The starting design was a nanobody of 113 residues, modelled against a thioesterase from Actinomycetota. Its three CDR loops and part of its framework lay across a site made mostly of β-strands. Every effect on binding described here came from computation rather than experiment, as did every structure. Residues are numbered sequentially along each chain, not by an antibody scheme.

The target sequence was: MVLVRRKLRRVREEQDRAPGRGSRSATPGHLPQTDARLMTVFDIEVAKRFKDLDPYDHVSNATFLDYVMEARVRVYRALGMYDRGVVGQVVVRQEINYLRPIRFSIEPLMTRTWFSHIGTSSFTMETQLIDEGQLAADAKSVMVCFDKVSSSSRPIPPEFRLLVEEHLEN

The starting nanobody was: EVQLVESGGGVVQPGGSLRLSCVASRIDYRLPFVAWYRQTPGNQRDWLATIINDWYKNYADSVKGRFTVSRDNAKNTVYLQMNSLRPEDTALYYCRDQVDDYWGQGTLVTVSS

Modelled complex:
Amino acid sequence: MVLVRRKLRRVREEQDRAPGRGSRSATPGHLPQTDARLMTVFDIEVAKRFKDLDPYDHVSNATFLDYVMEARVRVYRALGMYDRGVVGQVVVRQEINYLRPIRFSIEPLMTRTWFSHIGTSSFTMETQLIDEGQLAADAKSVMVCFDKVSSSSRPIPPEFRLLVEEHLEN
Amino acid sequence: EVQLVESGGGVVQPGGSLRLSCVASRIDYRLPFVAWYRQTPGNQRDWLATIINDWYKNYADSVKGRFTVSRDNAKNTVYLQMNSLRPEDTALYYCRDQVDDYWGQGTLVTVSS
Repeated sequence: MVLVRRKLRRVREEQDRAPGRGSRSATPGHLPQTDARLMTVFDIEVAKRFKDLDPYDHVSNATFLDYVMEARVRVYRALGMYDRGVVGQVVVRQEINYLRPIRFSIEPLMTRTWFSHIGTSSFTMETQLIDEGQLAADAKSVMVCFDKVSSSSRPIPPEFRLLVEEHLEN
Repeated sequence: EVQLVESGGGVVQPGGSLRLSCVASRIDYRLPFVAWYRQTPGNQRDWLATIINDWYKNYADSVKGRFTVSRDNAKNTVYLQMNSLRPEDTALYYCRDQVDDYWGQGTLVTVSS
């Protein structure tokens, strides 16, 4: 299930919503001012699979990056980015902080993802992995639009740039 | 603010070698995706070589076999090794950060007898 919300970057969680209930965040009246950049945060539930567990009933560190990638791909699909010919990207850098273990539970892992930077040819997505209301990891992924023919970066396609700019959190 | 700085240019005889270096002005700015270009007066910049991390390297046909791109991650430096230099390699050489599109100011290479 994919939930799309708009809120300021520093707000990690809205306390007035039940877990797992999807809604678009449309609460501009809770923000102190409208001149702050409006950001879209993608709240995406990711299933924990029994096979993700190590012998100590915790998710292995390698699987954390799989959750980050799954969240990123599902943001792309929610925005229709594949249908708009957005192919030929390379991930050039990933950073992740492992803050708490993720445990198997019937409740899904919550991921919170947003775009934090856009350049001419690159963009950055940040993802928080939230297990049972607690931040378990945060990650930053840098992607570059790549043209294999010229062996160089290429400008972000205009249609894709507009989508990212609408959802950018600075 | 990040600037790229090229160095290692100079005057060399035909058949000689030079190694160019590319660094960022901020030591914490990583250079995972860099390309080298050169420019002669009145012409566009020509692409020469590209390196992405440690897994992708590619070269223009005009320099393939003579030029090698490499990196030293401990020094956060990208190199262009130029061997068997020819007079037509005389140009201003630039590195470009492909992630945020920063350019250097260039380093001059002159190949003359």

At the centre, the binder's F33 rested against target residues V92, V144, F146, S152 and S153. Around it, the binder's P32 met V92, W55 met V90, and I52 and Y56 covered F146. The target's run of serines, S151 to S153, formed hydrogen bonds with the binder's Y37, T50, Y56, N58 and Q98. Each candidate was made by replacing binder residues in the best design so far, the incumbent, and was compared with it.

The first candidate carried N53M in CDR2, where asparagine only grazed the target's V92. The replacement was predicted to undermine the interaction. The candidate could not be placed reliably on the target, and so light an original contact did not explain the loss.

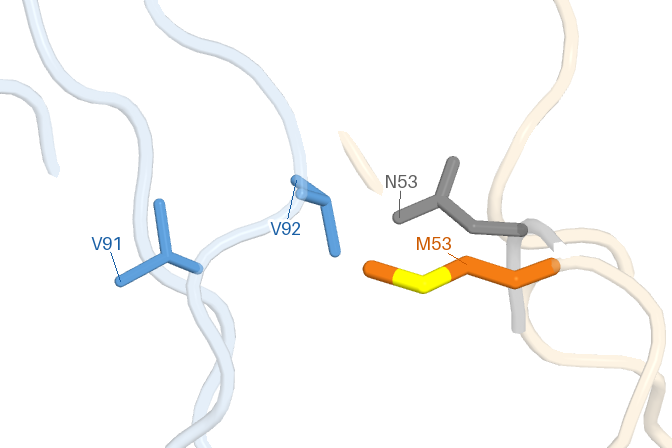
N53M beside target V91 and V92, with the old side chain gray, the new one orange and target residues blue. Here and below, any dashes link polar atoms that lie close in one sampled model; the discussion ignores those that don't recur across predictions.

Q98L replaced a CDR3 glutamine that lay against the target's S153 and hydrogen-bonded to its backbone and side chain. Predicted binding was worse than the incumbent's. No dependable pose emerged, but leucine's side chain cannot form hydrogen bonds, a likely handicap beside serine.

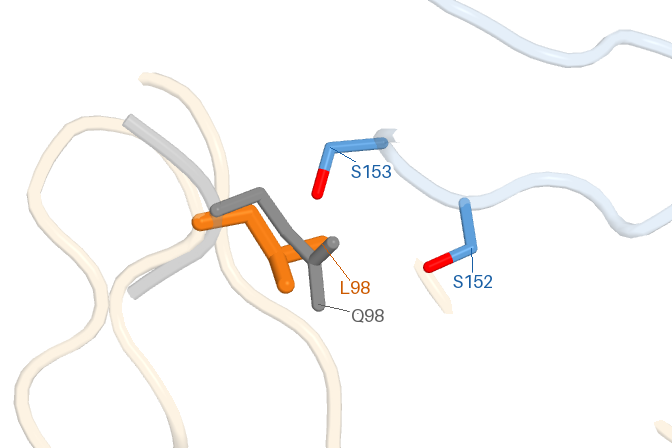
Q98L beside target S152 and S153.

R30Y and Q98H came together, replacing a CDR1 arginine that brushed the target's R93 and the glutamine bonded to S153. Carrying both, the binder formed a stronger modelled interaction and became the incumbent. Y30 packed against R93, while H98 kept hydrogen bonds to S153 and also reached S152, although the binder's V99 lost its packing on V144. Tyrosine may have suited R93 better than another positive charge did, and histidine offered a ring that could still hydrogen-bond, but their contributions were not separated.

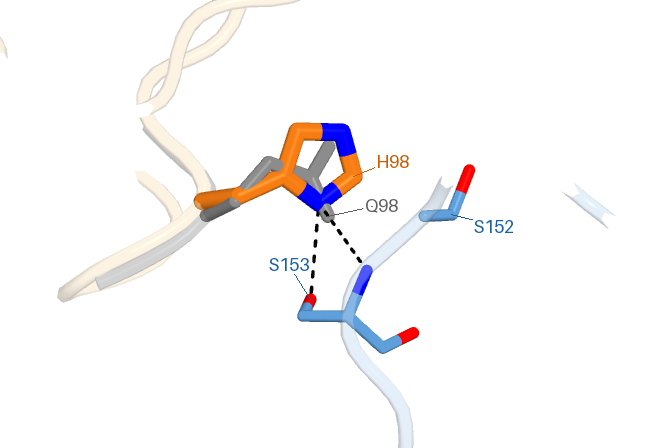
Q98H beside target S152 and S153.

V99H altered a CDR3 valine whose backbone hydrogen-bonded to the target's S122. The result was a large loss of predicted affinity. New contacts could not be assigned; a bulkier, polar ring may have fitted poorly where the backbone approached the target so closely.

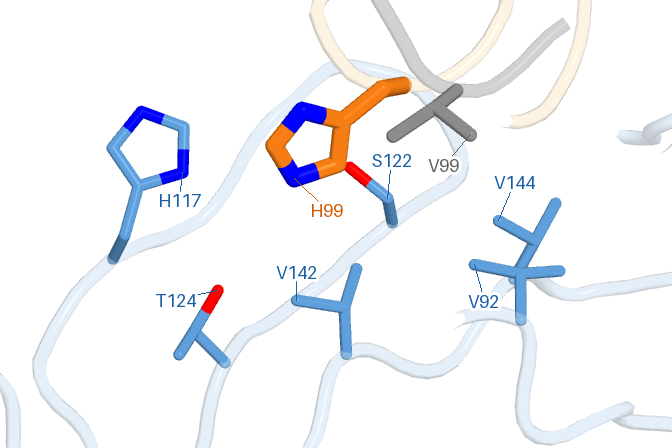
V99H among target V92, H117, S122, V142 and V144.

In CDR2, Y56N replaced a tyrosine that leaned on the target's F146 and S151 and hydrogen-bonded to the latter. The change severely undermined the computed interaction. The pose was uncertain, and asparagine was probably too short to supply both aromatic packing and the bond to serine.

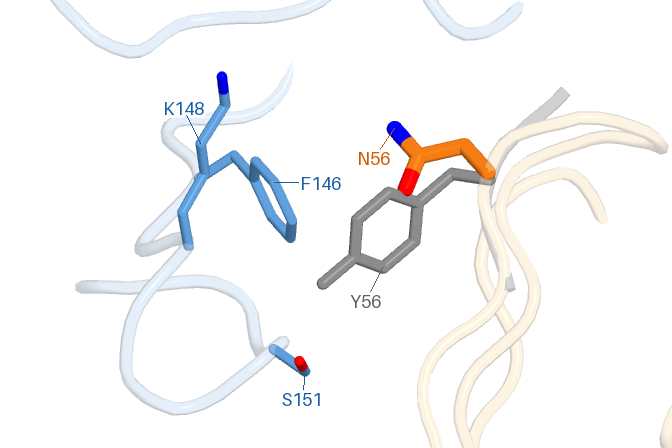
Y56N laid onto the earlier design's pose, with target F146, K148 and S151.

F33N and I52H changed the central CDR1 phenylalanine and a CDR2 isoleucine, both in contact with the target's F146. Binding was expected to be far worse than the incumbent's. No convincing arrangement was found. Polar side chains probably suited this hydrophobic patch poorly, though either replacement could have dominated.

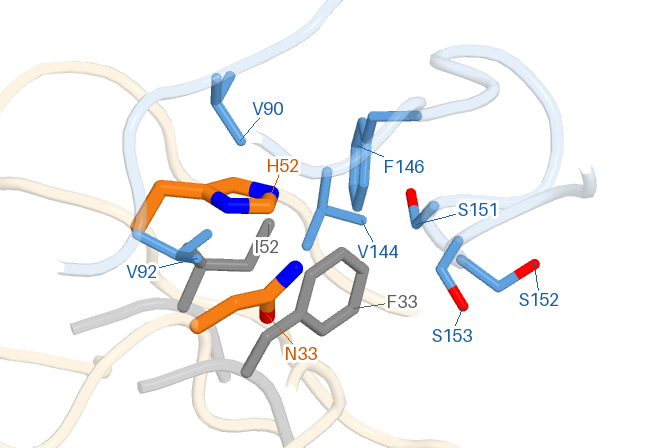
F33N and I52H with target V90, V92, V144, F146 and S151 to S153.

F33L changed only the phenylalanine, which spanned the target's V92, V144, F146, S152 and S153. With leucine there, the modelled interaction was far weaker than the incumbent's. The binder had no well-defined placement, suggesting that hydrophobicity alone was insufficient and that the ring's size and flat shape mattered.

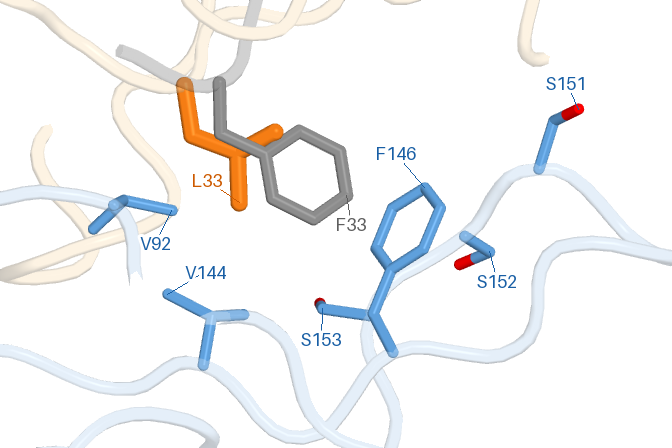
F33L with target V92, V144, F146 and S151 to S153.

H98Y replaced the histidine that lay against the target's S152 and bonded to S153. Predicted affinity fell sharply, and no trustworthy pose remained. Tyrosine is also a ring capable of hydrogen bonding, but its greater length probably put the polar group in an unsuitable place.

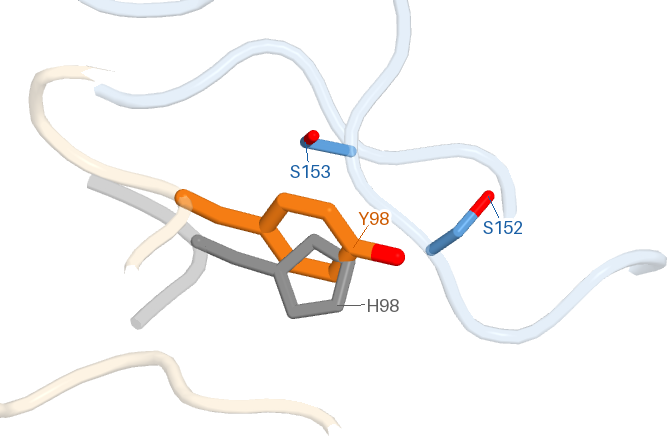
H98Y beside target S152 and S153.

The next candidate combined K57L, at a CDR2 position without lasting target contact, and D100E, at a CDR3 aspartate that skimmed the target's H117 and S122. Together they reinforced the predicted interaction, and both were carried forward. L57 still made no consistent contact, whereas E100 hydrogen-bonded to H117. The binder's Y37 also regained its bond to S152, and its D101 gained one to S153. Glutamate's extra reach was a plausible cause, although a contribution from L57 could not be excluded.

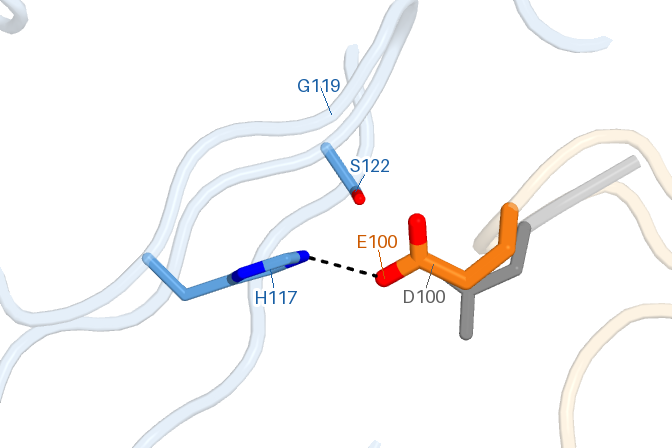
D100E beside target H117, G119 and S122.

D101G removed a CDR3 aspartate that hydrogen-bonded to the target's S121 and S153. Computed binding was about on par with that of the incumbent, which was retained. Glycine made no persistent contact, so those bonds apparently added little, perhaps because water could satisfy the same groups.

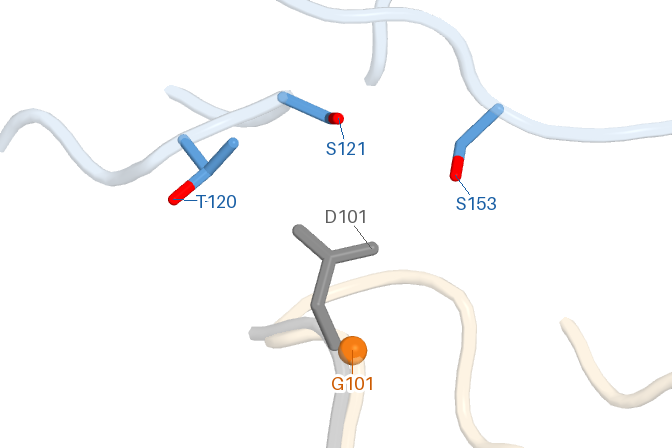
D101G beside target T120, S121 and S153.

Y30R and H98D replaced the tyrosine on the target's R93 and the histidine on S152 and S153. Carrying this pair, the binder was predicted to interact far more weakly than the incumbent. Its position could not be resolved. Arginine restored a possible repulsion with R93, while aspartate may have been too short, or too costly to strip of water, to serve the serines.

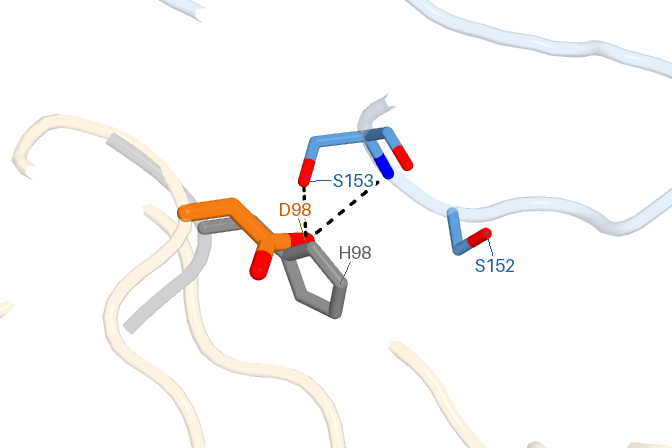
H98D beside target S152 and S153.

Y30H was paired with I52T, altering the residues that rested on the target's R93 and F146, respectively. This candidate showed a large loss in predicted affinity and gave no reliable pose. Both new side chains were smaller, and threonine offered F146 less hydrophobic surface, but the loss could not be assigned to either alone.

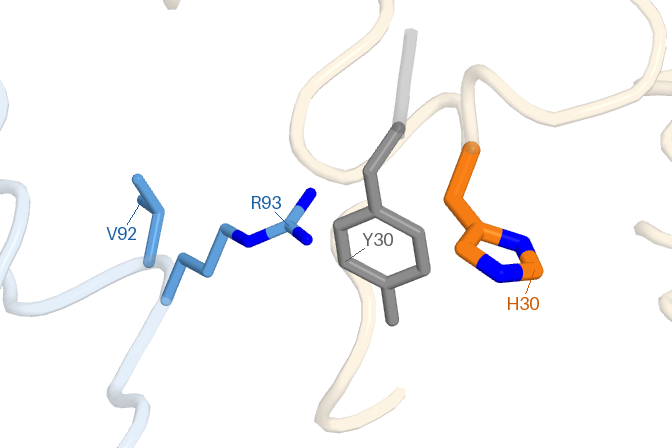
Y30H beside target V92 and R93.

P32T replaced the CDR1 proline that lay against the target's V92. The modelled interaction was reinforced, and this candidate became the incumbent. Threonine packed on the same valine, while the binder's Y37 and D101 lost their bonds to S152 and S153. The contacts did not explain the gain; release from proline's backbone constraint may have let the loop settle better.

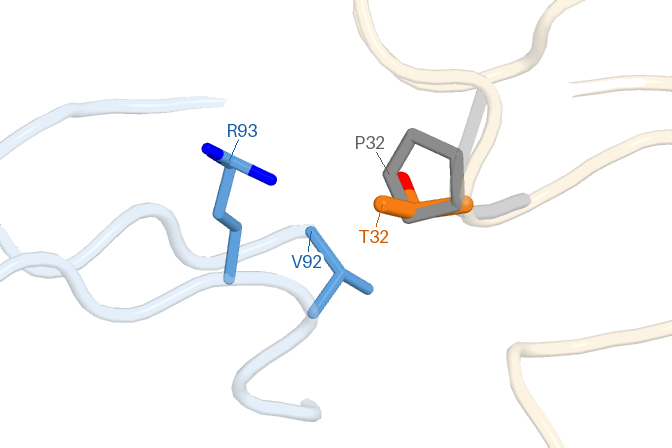
P32T beside target V92 and R93.

Y30F and N53A changed the tyrosine on the target's R93 and an asparagine that, in this incumbent, hydrogen-bonded to the backbone of V92. Predicted binding was far worse than the incumbent's. F30 scarcely reached R93 and A53 made no stable contact, although the binder's V99 gained packing on V92. Losing the tyrosine hydroxyl, the asparagine amide or both probably loosened this part of the interface.

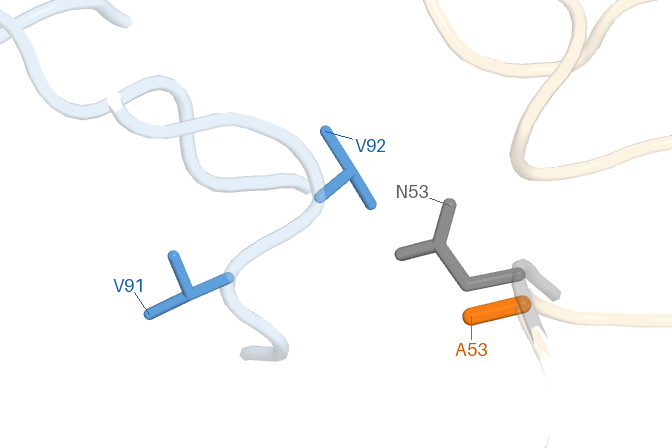
N53A beside target V91 and V92.

E100K reversed the charge of the glutamate bonded to the target's H117. With lysine, the computed interaction was far weaker than the incumbent's. K100 nevertheless hydrogen-bonded to H117 and packed against it, while the binder's V99 lost the contact with V144 that it had by then recovered. The positive charge or a shift in the loop may have been responsible; keeping a hydrogen bond was evidently not enough.

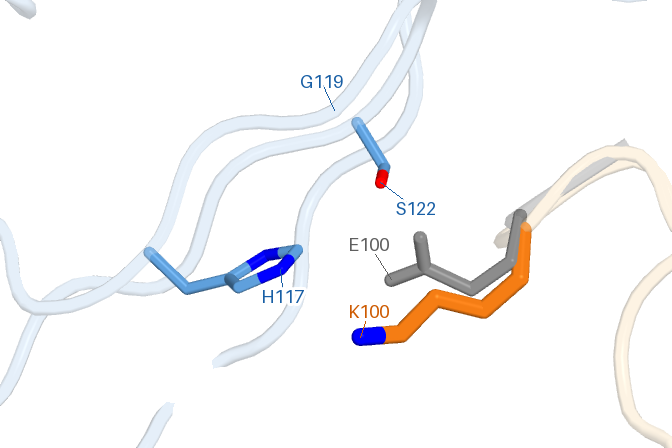
E100K beside target H117, G119 and S122.

F33K and D101H replaced the central phenylalanine and an aspartate now only in glancing contact with the target's T120, S121 and S153. A large drop in predicted affinity followed, with no credible pose. Burying lysine's charge against V92, V144 and F146 was the likelier cause, since position 101 had earlier tolerated glycine, but neither replacement was tested alone.

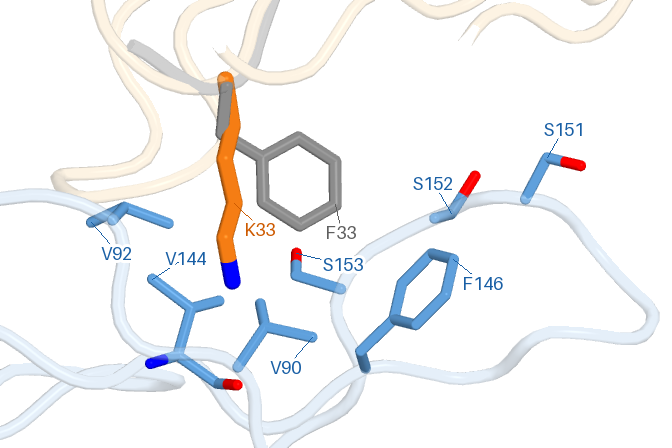
F33K laid onto the earlier design's pose, with target V90, V92, V144, F146 and S151 to S153.

F33Y added a hydroxyl to the ring on the target's hydrophobic patch, while H98Q returned the histidine on S152 and S153 to glutamine. The pair greatly undermined the predicted interaction, and the new contacts could not be determined. The hydroxyl may have lacked room or a partner, and glutamine may have given up histidine's packing on S152, but the two effects were confounded.

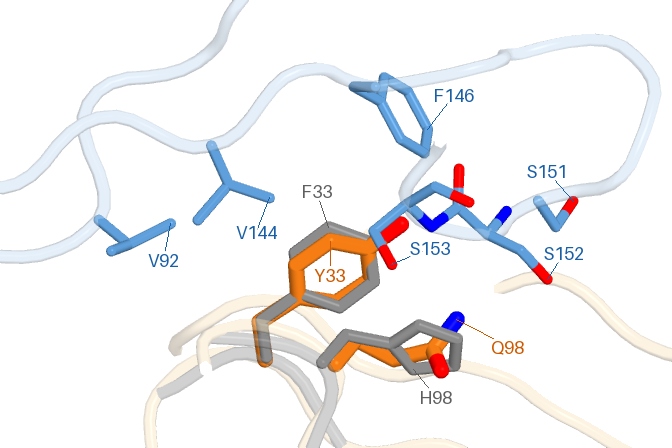
F33Y and H98Q laid onto the earlier design's pose, with target V92, V144, F146 and S151 to S153.

The best design overall carried R30Y, P32T, K57L, Q98H and D100E. It was predicted to bind far better than the starting nanobody, and its interface was modelled with moderate confidence.

Its sequence was: EVQLVESGGGVVQPGGSLRLSCVASRIDYYLTFVAWYRQTPGNQRDWLATIINDWYLNYADSVKGRFTVSRDNAKNTVYLQMNSLRPEDTALYYCRDHVEDYWGQGTLVTVSS

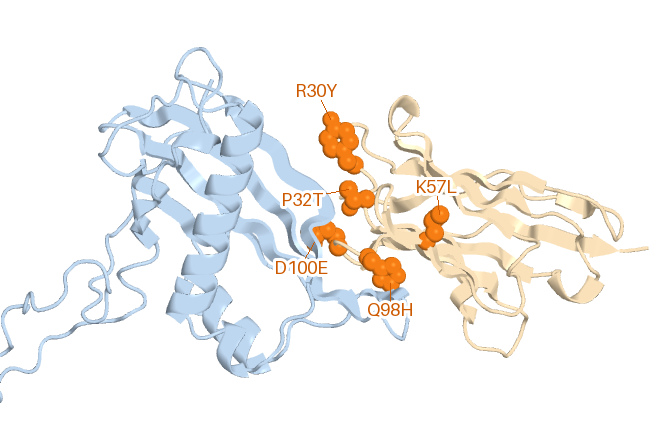
The final complex, with the target pale blue, the binder pale orange and side chains that differ from the start as orange spheres.

Against this target, the predictions favored a hydrophobic centre bordered by well-placed hydrogen bonds. The centre was phenylalanine at binder position 33, covering the target's V92, V144 and F146, with I52 and Y56 also on F146. The target's serines were best served by polar groups of suitable reach: histidine at 98 for S152 and S153, and tyrosine at 56 for S151. The binder's W47, T50 and N58 also met S151, and W55 met V90, but these were never varied. Around this core, the favored combination placed tyrosine at 30 against R93, threonine at 32 against V92, asparagine at 53 on the V92 backbone, a compact valine at 99 by S122 and V144, and glutamate at 100 reaching H117. The side chain at 101 appeared dispensable.

The predictions disfavored leucine at 33, methionine at 53, asparagine at 56, leucine or tyrosine at 98, histidine at 99 and lysine at 100. Every candidate with a more polar residue at 33 or 52 also fared far worse, although each of those carried a second replacement.